The binder covers a patch of strands and loops on a DUF4926 domain-containing protein from the Terrabacteria group. Hydrophobic side chains line the strands, a loop rich in acidic residues presents a tyrosine beside them, and further charged residues lie around the rim. The binder is a nanobody, numbered here sequentially along its chain and not by an antibody scheme. All structures and binding effects below are model predictions, and experiments might show otherwise.

Target: MMAVREKSTDRQGRPLTPGARVRVLAEQGNPEASVVRVLDDYEVVTVQFEKPTKVERMYKTSEVEVV

Starting nanobody: EVQLVESGGGLVQPGGSLRLSCAASGRTSSIAIMAWFRQAPGQEREFVAGILWSEGGTLYADSVRGRFTNSRDNSKNTLYLQMNSLRAEDTAVYYCAARVRGRGGSAVSGNYYRYWGQGTLVTVSS

Folding the sequences together gives this model.
Amino acid sequence: MMAVREKSTDRQGRPLTPGARVRVLAEQGNPEASVVRVLDDYEVVTVQFEKPTKVERMYKTSEVEVV
Amino acid sequence: EVQLVESGGGLVQPGGSLRLSCAASGRTSSIAIMAWFRQAPGQEREFVAGILWSEGGTLYADSVRGRFTNSRDNSKNTLYLQMNSLRAEDTAVYYCAARVRGRGGSAVSGNYYRYWGQGTLVTVSS
């Protein structure tokens, strides 16, 4: 029996969706980024930072917080 | 079938650097995530760093973020772990692991990784 994966949530239990703004707790200064992809199967989220340059990075869903 | 072969382990002083390699062969197109795990004596195996094999996104454990860099060379099907600013606490056997597409589960849990290398020992000591 395959497990049904629940919708991914941030550190505080808030739903994570593409386009949402998040604070990245795993990075110094808790910079803000936009969610690009939520990989529910792996409990990770890809975000895009705008500054100093556009860059995508991946974090555990527990390492971000919806703003 | 996927085969994984690690290399690059050794003895290094605190503050030093080391680069691990993991060569993947076989049905590498089935790989969803490649990762490094490590196990120190008397400790449970722990996630170190992972990479989405096709997309390139990288995930790091808190204890190594900023010091270790995961990267890949797709032309050689090889995963690298650049380890800088090494500490005694980084001493462990480092394992390369691969997870195939299909069954879901946390990217940091070793239970979902089907293929494992033999391990390479990293010792950080004066």
């Amino acid at each position: 029996m395959m497990a049904v994966r629940e919708k991914s949530t941030d550190r505080q239990g808030r739903p994570l969706t593409p386009g949402a703004r998040v604070r990245v707790l795993a990075e110094q200064g808790n910079p803000e980024a936009s969610v690009v992809r939520v990989l529910d199967d792996y409990e990770v989220v890809t975000v895009q930072f705008e500054k100093p340059t556009k860059v995508e990075r991946m974090y555990k869903t527990s390492e971000v917080e919806v703003v | 079938e996927v085969q994984l072969v690690e290399s690059g382990g050794g003895l290094v002083q605190p503050g030093g650097s080391l680069r691990l390699s993991c060569a993947a062969s076989g049905r590498t197109s089935s790989i969803a995530i490649m990762a490094w795990f490590r196990q120190a004596p008397g400790q449970e195996r722990e996630f170190v760093a992972g990479i989405l094999w096709s997309e390139g996104g990288t995930l790091y454990a808190d204890s190594v973020r900023g010091r270790f860099t995961n990267s890949r060379d797709n032309s050689k099907n090889t995963l690298y772990l650049q380890m800088n600013s090494l500490r005694a606490e980084d001493t462990a056997v480092y394992y390369c692991a691969a997870r195939v597409r299909g069954r879901g589960g946390s990217a940091v849990s070793g239970n979902y990784y089907r293929y494992w290398g033999q391990g390479t020992l990293v010792t950080v000591s004066s």

At the outset, the binder's CDR2 lies against target L39, M58, Y59 and K60, its CDR1 meets target Y42, and its CDR3 runs along target D41 and Y42 and reaches K60. Each design is compared with the working design, the best so far, which is initially the starting nanobody.

## Design 1: V108Y

Binder V108, in CDR3, rests against target K60. Replacing it with tyrosine is predicted to be damaging. The variant has no reliably modelled binding position, so its contacts cannot be read. A compact valine may fit beside the lysine's hydrocarbon stem where a long aromatic side chain does not.

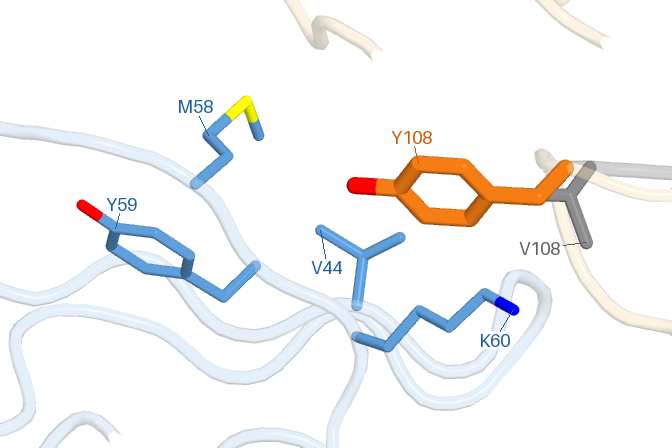
V108Y beside target V44, M58, Y59 and K60, with the old side chain in gray, the new one in orange and target residues in blue. The close-ups each come from a single predicted structure, whose polar contacts are dashed; only those that persist from model to model count as bonds in the text.

## Design 2: R99F

Binder R99, also in CDR3, lies against target Y42. Phenylalanine in its place is predicted to be damaging, and the complex no longer has a dependable arrangement. Arginine can lay its flat, charged end against an aromatic ring, and a second ring apparently does not substitute for it here.

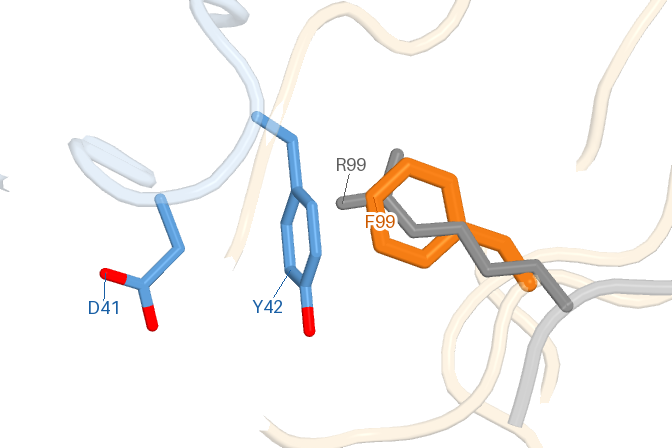
R99F with target D41 and Y42.

## Design 3: R99Y

Tyrosine now replaces the same arginine, offering target Y42 a ring with a polar tip. This mutation too is predicted to be damaging. The placement of the binder is again uncertain, which suggests that a hydroxyl cannot make up for arginine's charge, reach or flexibility.

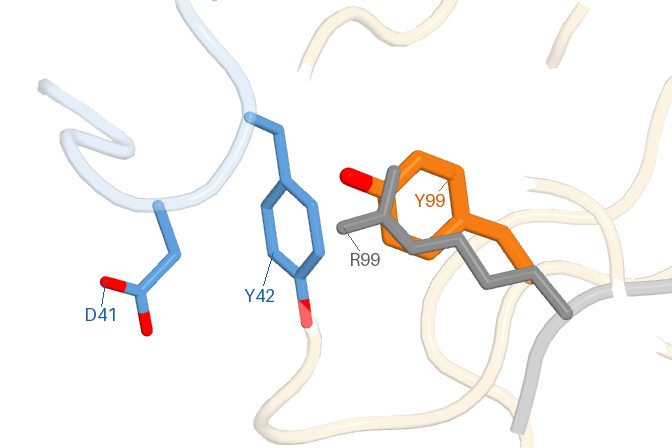
R99Y near target D41 and Y42.

## Design 4: R99S

Serine shortens the side chain that meets target Y42 to a small polar group. The change is predicted to be severely damaging, with no trustworthy geometry for the complex. Taken together, the substitutions suggest that position 99 needs enough side chain to reach the tyrosine, and that bulk alone is insufficient. R99 stays.

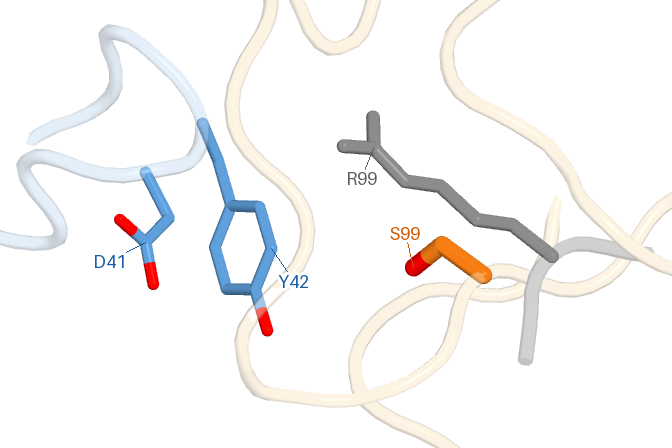
R99S alongside target D41 and Y42.

## Design 5: S106F

Binder S106, in CDR3, only grazes target Y42 and E43. A phenylalanine here is predicted to be damaging. No clear binding arrangement emerges; a rigid, nonpolar ring may be a poor neighbor for the glutamate, or may crowd the loop.

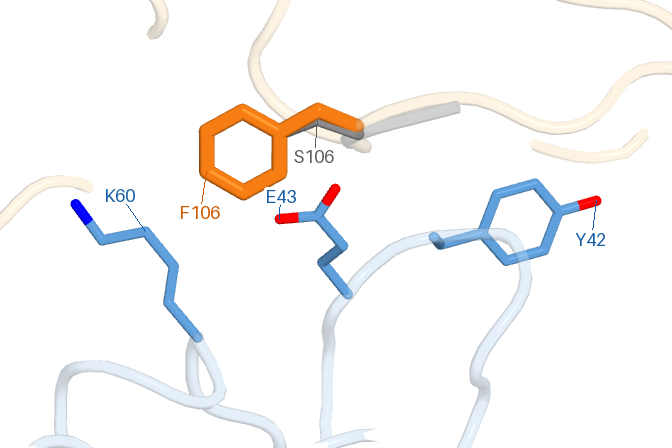
S106F with target Y42, E43 and K60.

## Design 6: S106Q

The same serine, at the fringe of target Y42 and E43, becomes glutamine. This is predicted to be tolerated, leaving the design about level. Q106 lies against target E43 and hydrogen-bonds to it, so the site seems to accept a longer side chain that is flexible and polar. The bond brings no evident gain, perhaps because it replaces bonds to water, and the working design keeps serine.

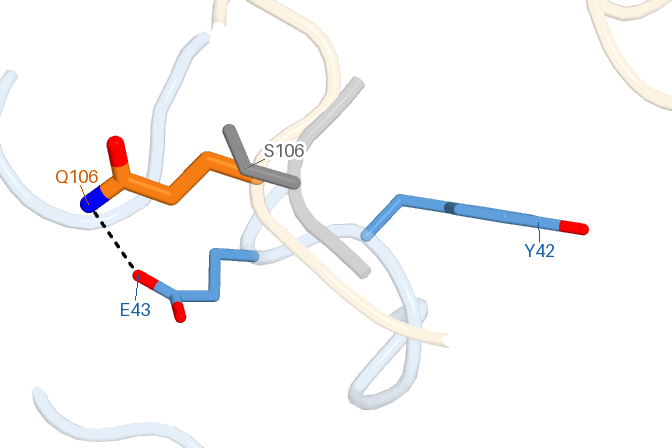
S106Q next to target Y42 and E43.

## Design 7: G104R

Binder G104, in CDR3, makes only glancing contact with target R5 and D41. Introducing arginine is predicted to be advantageous. The new side chain rests on target D41 and hydrogen-bonds to the backbone of target E6, although it also comes near the like charge of target R5. Reaching surface that glycine leaves uncovered probably outweighs that repulsion. G104R enters the working design.

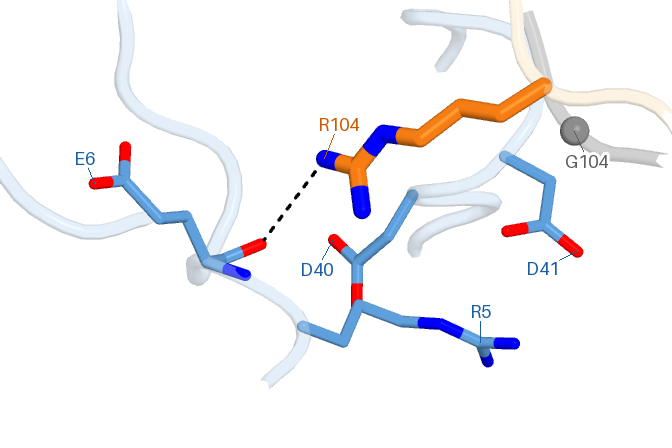
G104R among target R5, E6, D40 and D41.

## Design 8: R104W

Tryptophan replaces the new arginine, which touches target D41, bonds to the E6 backbone and sits near R5. The exchange is predicted to be damaging. W104 lies against target R5 and D41, but the hydrogen bond is gone. Although the charge repulsion disappears too, a broad, stiff ring seems ill suited to this polar edge.

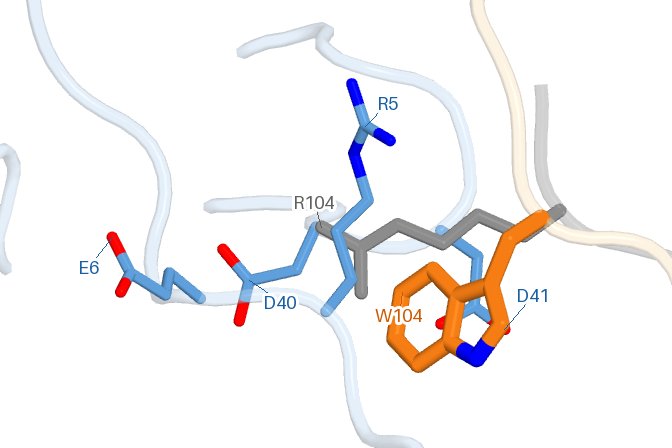
R104W among target R5, E6, D40 and D41.

## Design 9: R104Q

Glutamine is a shorter, neutral alternative to the arginine that spans target D41 and the E6 backbone. It is predicted to be tolerated, with essentially no change. Q104 contacts target R5 and D41 and hydrogen-bonds to the backbones of target E6 and D40. A positive charge therefore looks dispensable, and what the two residues share is a slender, flexible chain with a polar end. The working design retains R104.

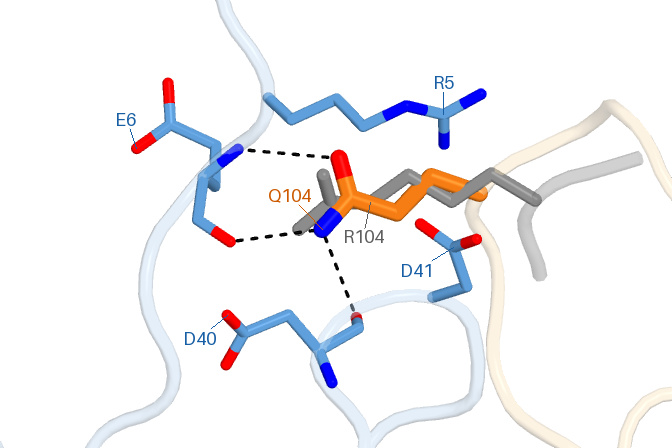
R104Q with target R5, E6, D40 and D41.

## Design 10: G57V

Binder G57, in CDR2, just brushes target M58. Giving it a valine side chain is predicted to be advantageous. V57 nestles against target T46, E56, R57 and M58, probably filling vacant space on the strands with a small hydrophobic group. Even the charged residues there offer nonpolar stems to lean on. Elsewhere, binder R104 loses its hydrogen bond to the target E6 backbone, yet the design improves overall. G57V joins G104R in the working design.

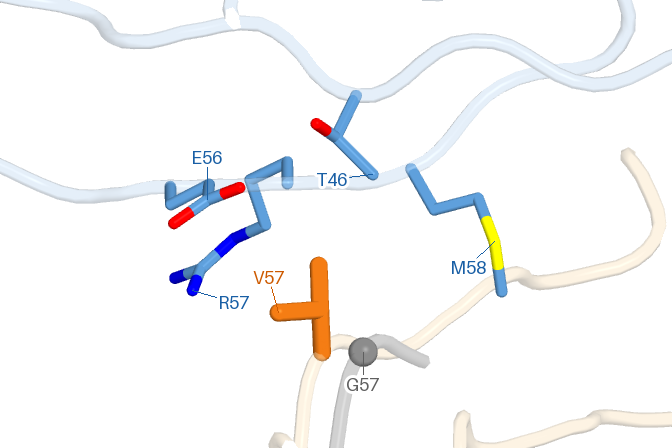
G57V against target T46, E56, R57 and M58.

## Design 11: R104W

Tryptophan returns to position 104, now with V57 present and with the arginine resting only on target D41. In this setting it is predicted to be severely damaging, and the binder cannot be placed with confidence. The E6 hydrogen bond is already absent, so its loss cannot be the whole case against tryptophan; the ring's size and stiffness are likelier causes. The contacts do not explain why the penalty is larger this time.

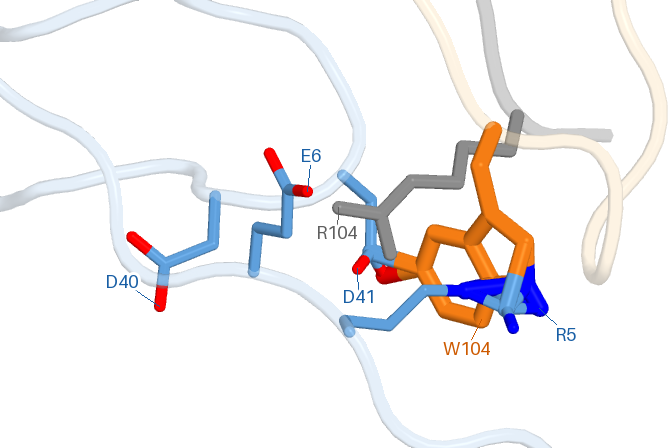
R104W in the design carrying V57, with target R5, E6, D40 and D41.

## Design 12: L59W

Binder L59, in CDR2, sits against target M58 and Y59. Enlarging it to tryptophan is predicted to be strongly damaging. The complex has no well-defined modelled arrangement. Leucine probably fits closely against this strand, and a double ring may push the surfaces apart.

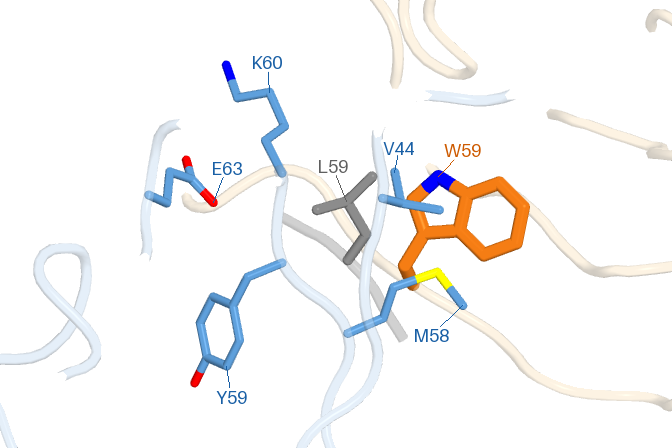
L59W with target V44, M58, Y59, K60 and E63.

## Design 13: A107V

Binder A107, in CDR3, forms a main-chain hydrogen bond with the backbone of target Y42. Valine at this position is predicted to be damaging. The bond survives, and V107 adds a contact with target V44, so the contacts alone do not explain the decline. One possibility is that a branched side chain strains a closely fitted stretch of loop.

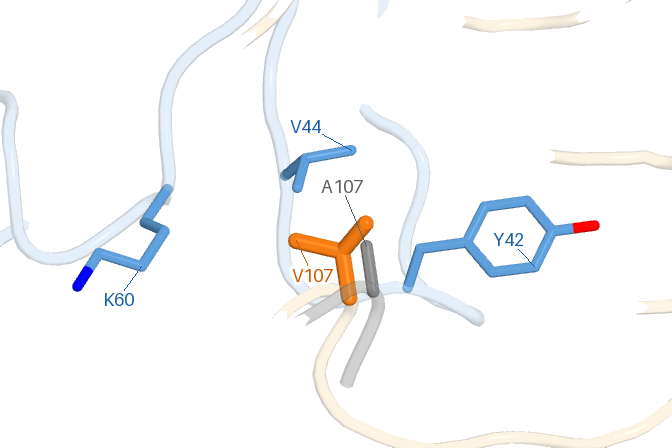
A107V beside target Y42, V44 and K60.

## Design 14: V100T

Binder V100, in CDR3, has no persistent contact with the target. Its replacement by threonine is predicted to be tolerated, making little difference. T100 likewise stays clear of the target, and its similar shape presumably leaves the loop undisturbed. The mutation is not carried forward.

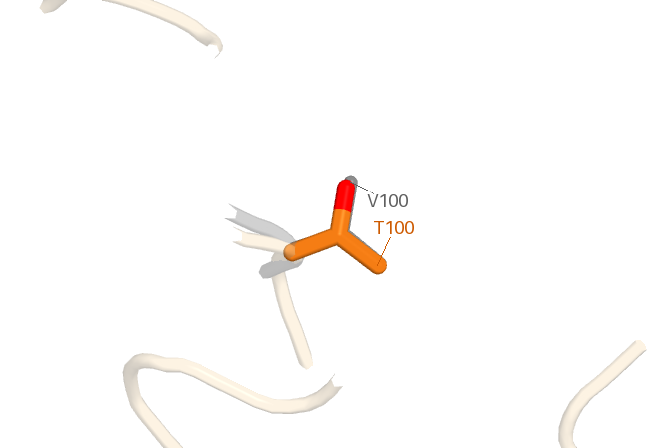
V100T, with no target residue close enough to be drawn.

## Design 15: I33G

Binder I33, in CDR1, presses against target Y42. Removing its side chain with glycine is predicted to be highly damaging, and the binding position becomes uncertain. The tyrosine probably loses a hydrophobic support, and the extra backbone freedom may also loosen CDR1.

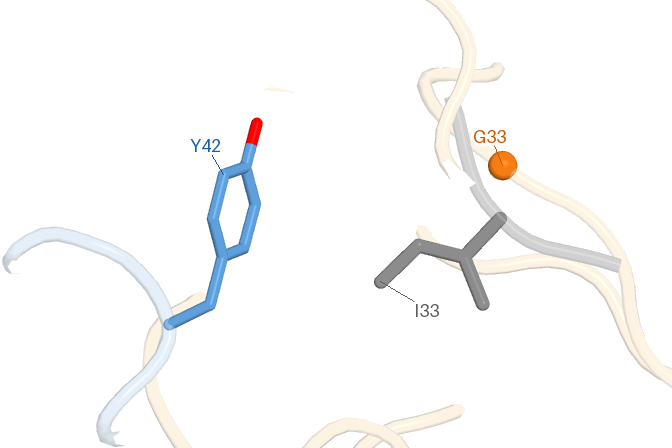
I33G next to target Y42.

## Design 16: A107K

Lysine replaces the alanine whose backbone pairs with that of target Y42. The mutation is predicted to be severely damaging and yields no reliable structure of the complex. A long, charged side chain may find neither room nor a suitable partner near target V44. Together with the valine result, this suggests that position 107 should stay small.

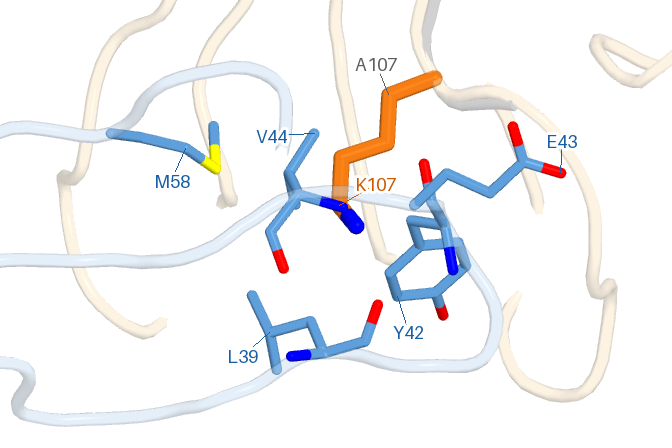
A107K laid onto the earlier design's pose, with target L39, Y42, E43, V44 and M58.

## Design 17: V57R

Binder V57, which lies against target T46, E56, R57 and M58, becomes arginine. This is predicted to be strongly damaging. The new side chain forms a salt bridge with target E56 and still touches M58, but it gives up target T46 and R57 and approaches the like charge of target R37.

Its neighbors shift as well. Binder L52 trades target L39 for Y42, binder L59 gains contact with target K60, and binder T58 loses a backbone hydrogen bond to target M58. The salt bridge apparently cannot repay the repulsion and the disturbed fit of CDR2, so valine stays.

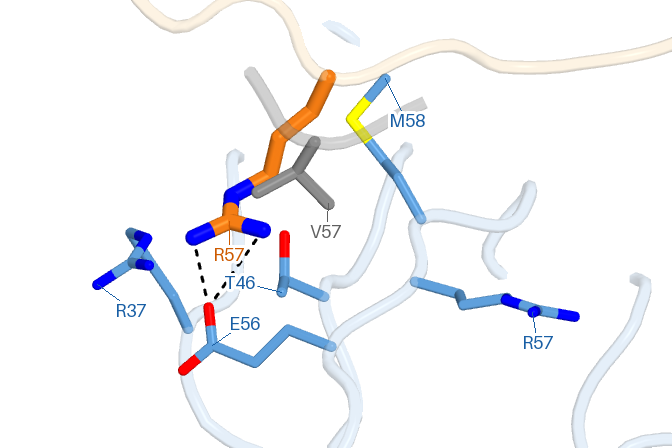
V57R with target R37, T46, E56, R57 and M58.

## What the target asks of a binder

The best design carries G57V and G104R. It is predicted to be far better than the starting nanobody, although its modelled interface is only moderately certain.

Final nanobody: EVQLVESGGGLVQPGGSLRLSCAASGRTSSIAIMAWFRQAPGQEREFVAGILWSEGVTLYADSVRGRFTNSRDNSKNTLYLQMNSLRAEDTAVYYCAARVRGRRGSAVSGNYYRYWGQGTLVTVSS

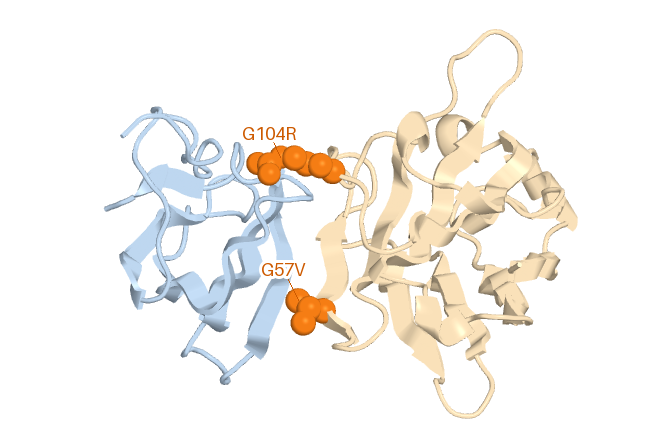
The whole final complex, with the target in pale blue, the binder in pale orange and the side chains that differ from the start as orange spheres.

On the target's strands, the predictions favor aliphatic side chains of modest size: binder V57 against T46, E56, R57 and M58, binder L59 against M58 and Y59, and binder V108 against K60. Binder L52 also covers target L39 and M58, and the backbone of binder T58 pairs with that of target M58, though neither position is varied here.

At the acidic loop, the predictions favor keeping binder I33 and R99 against target Y42. Binder G105 and A107 form backbone hydrogen bonds with target D41 and Y42, and alanine is preferred to the larger residues tried at 107. Binder position 104 suits a long, flexible polar residue, arginine or glutamine, while 106 accepts serine or glutamine. At the rim, binder E55 and R65 form modelled salt bridges with target R37 and E63, and binder D62 remains near the like charge of E63; their contributions are untested.

The predictions disfavor the aromatic replacements tried at binder positions 59, 99, 104, 106 and 108, the trimming of either side chain that holds target Y42, and long positive residues at 57 or 107. They favor filling the space beside glycines 57 and 104 with side chains that match the local surface, compact and nonpolar on the strands, flexible and polar at the edge.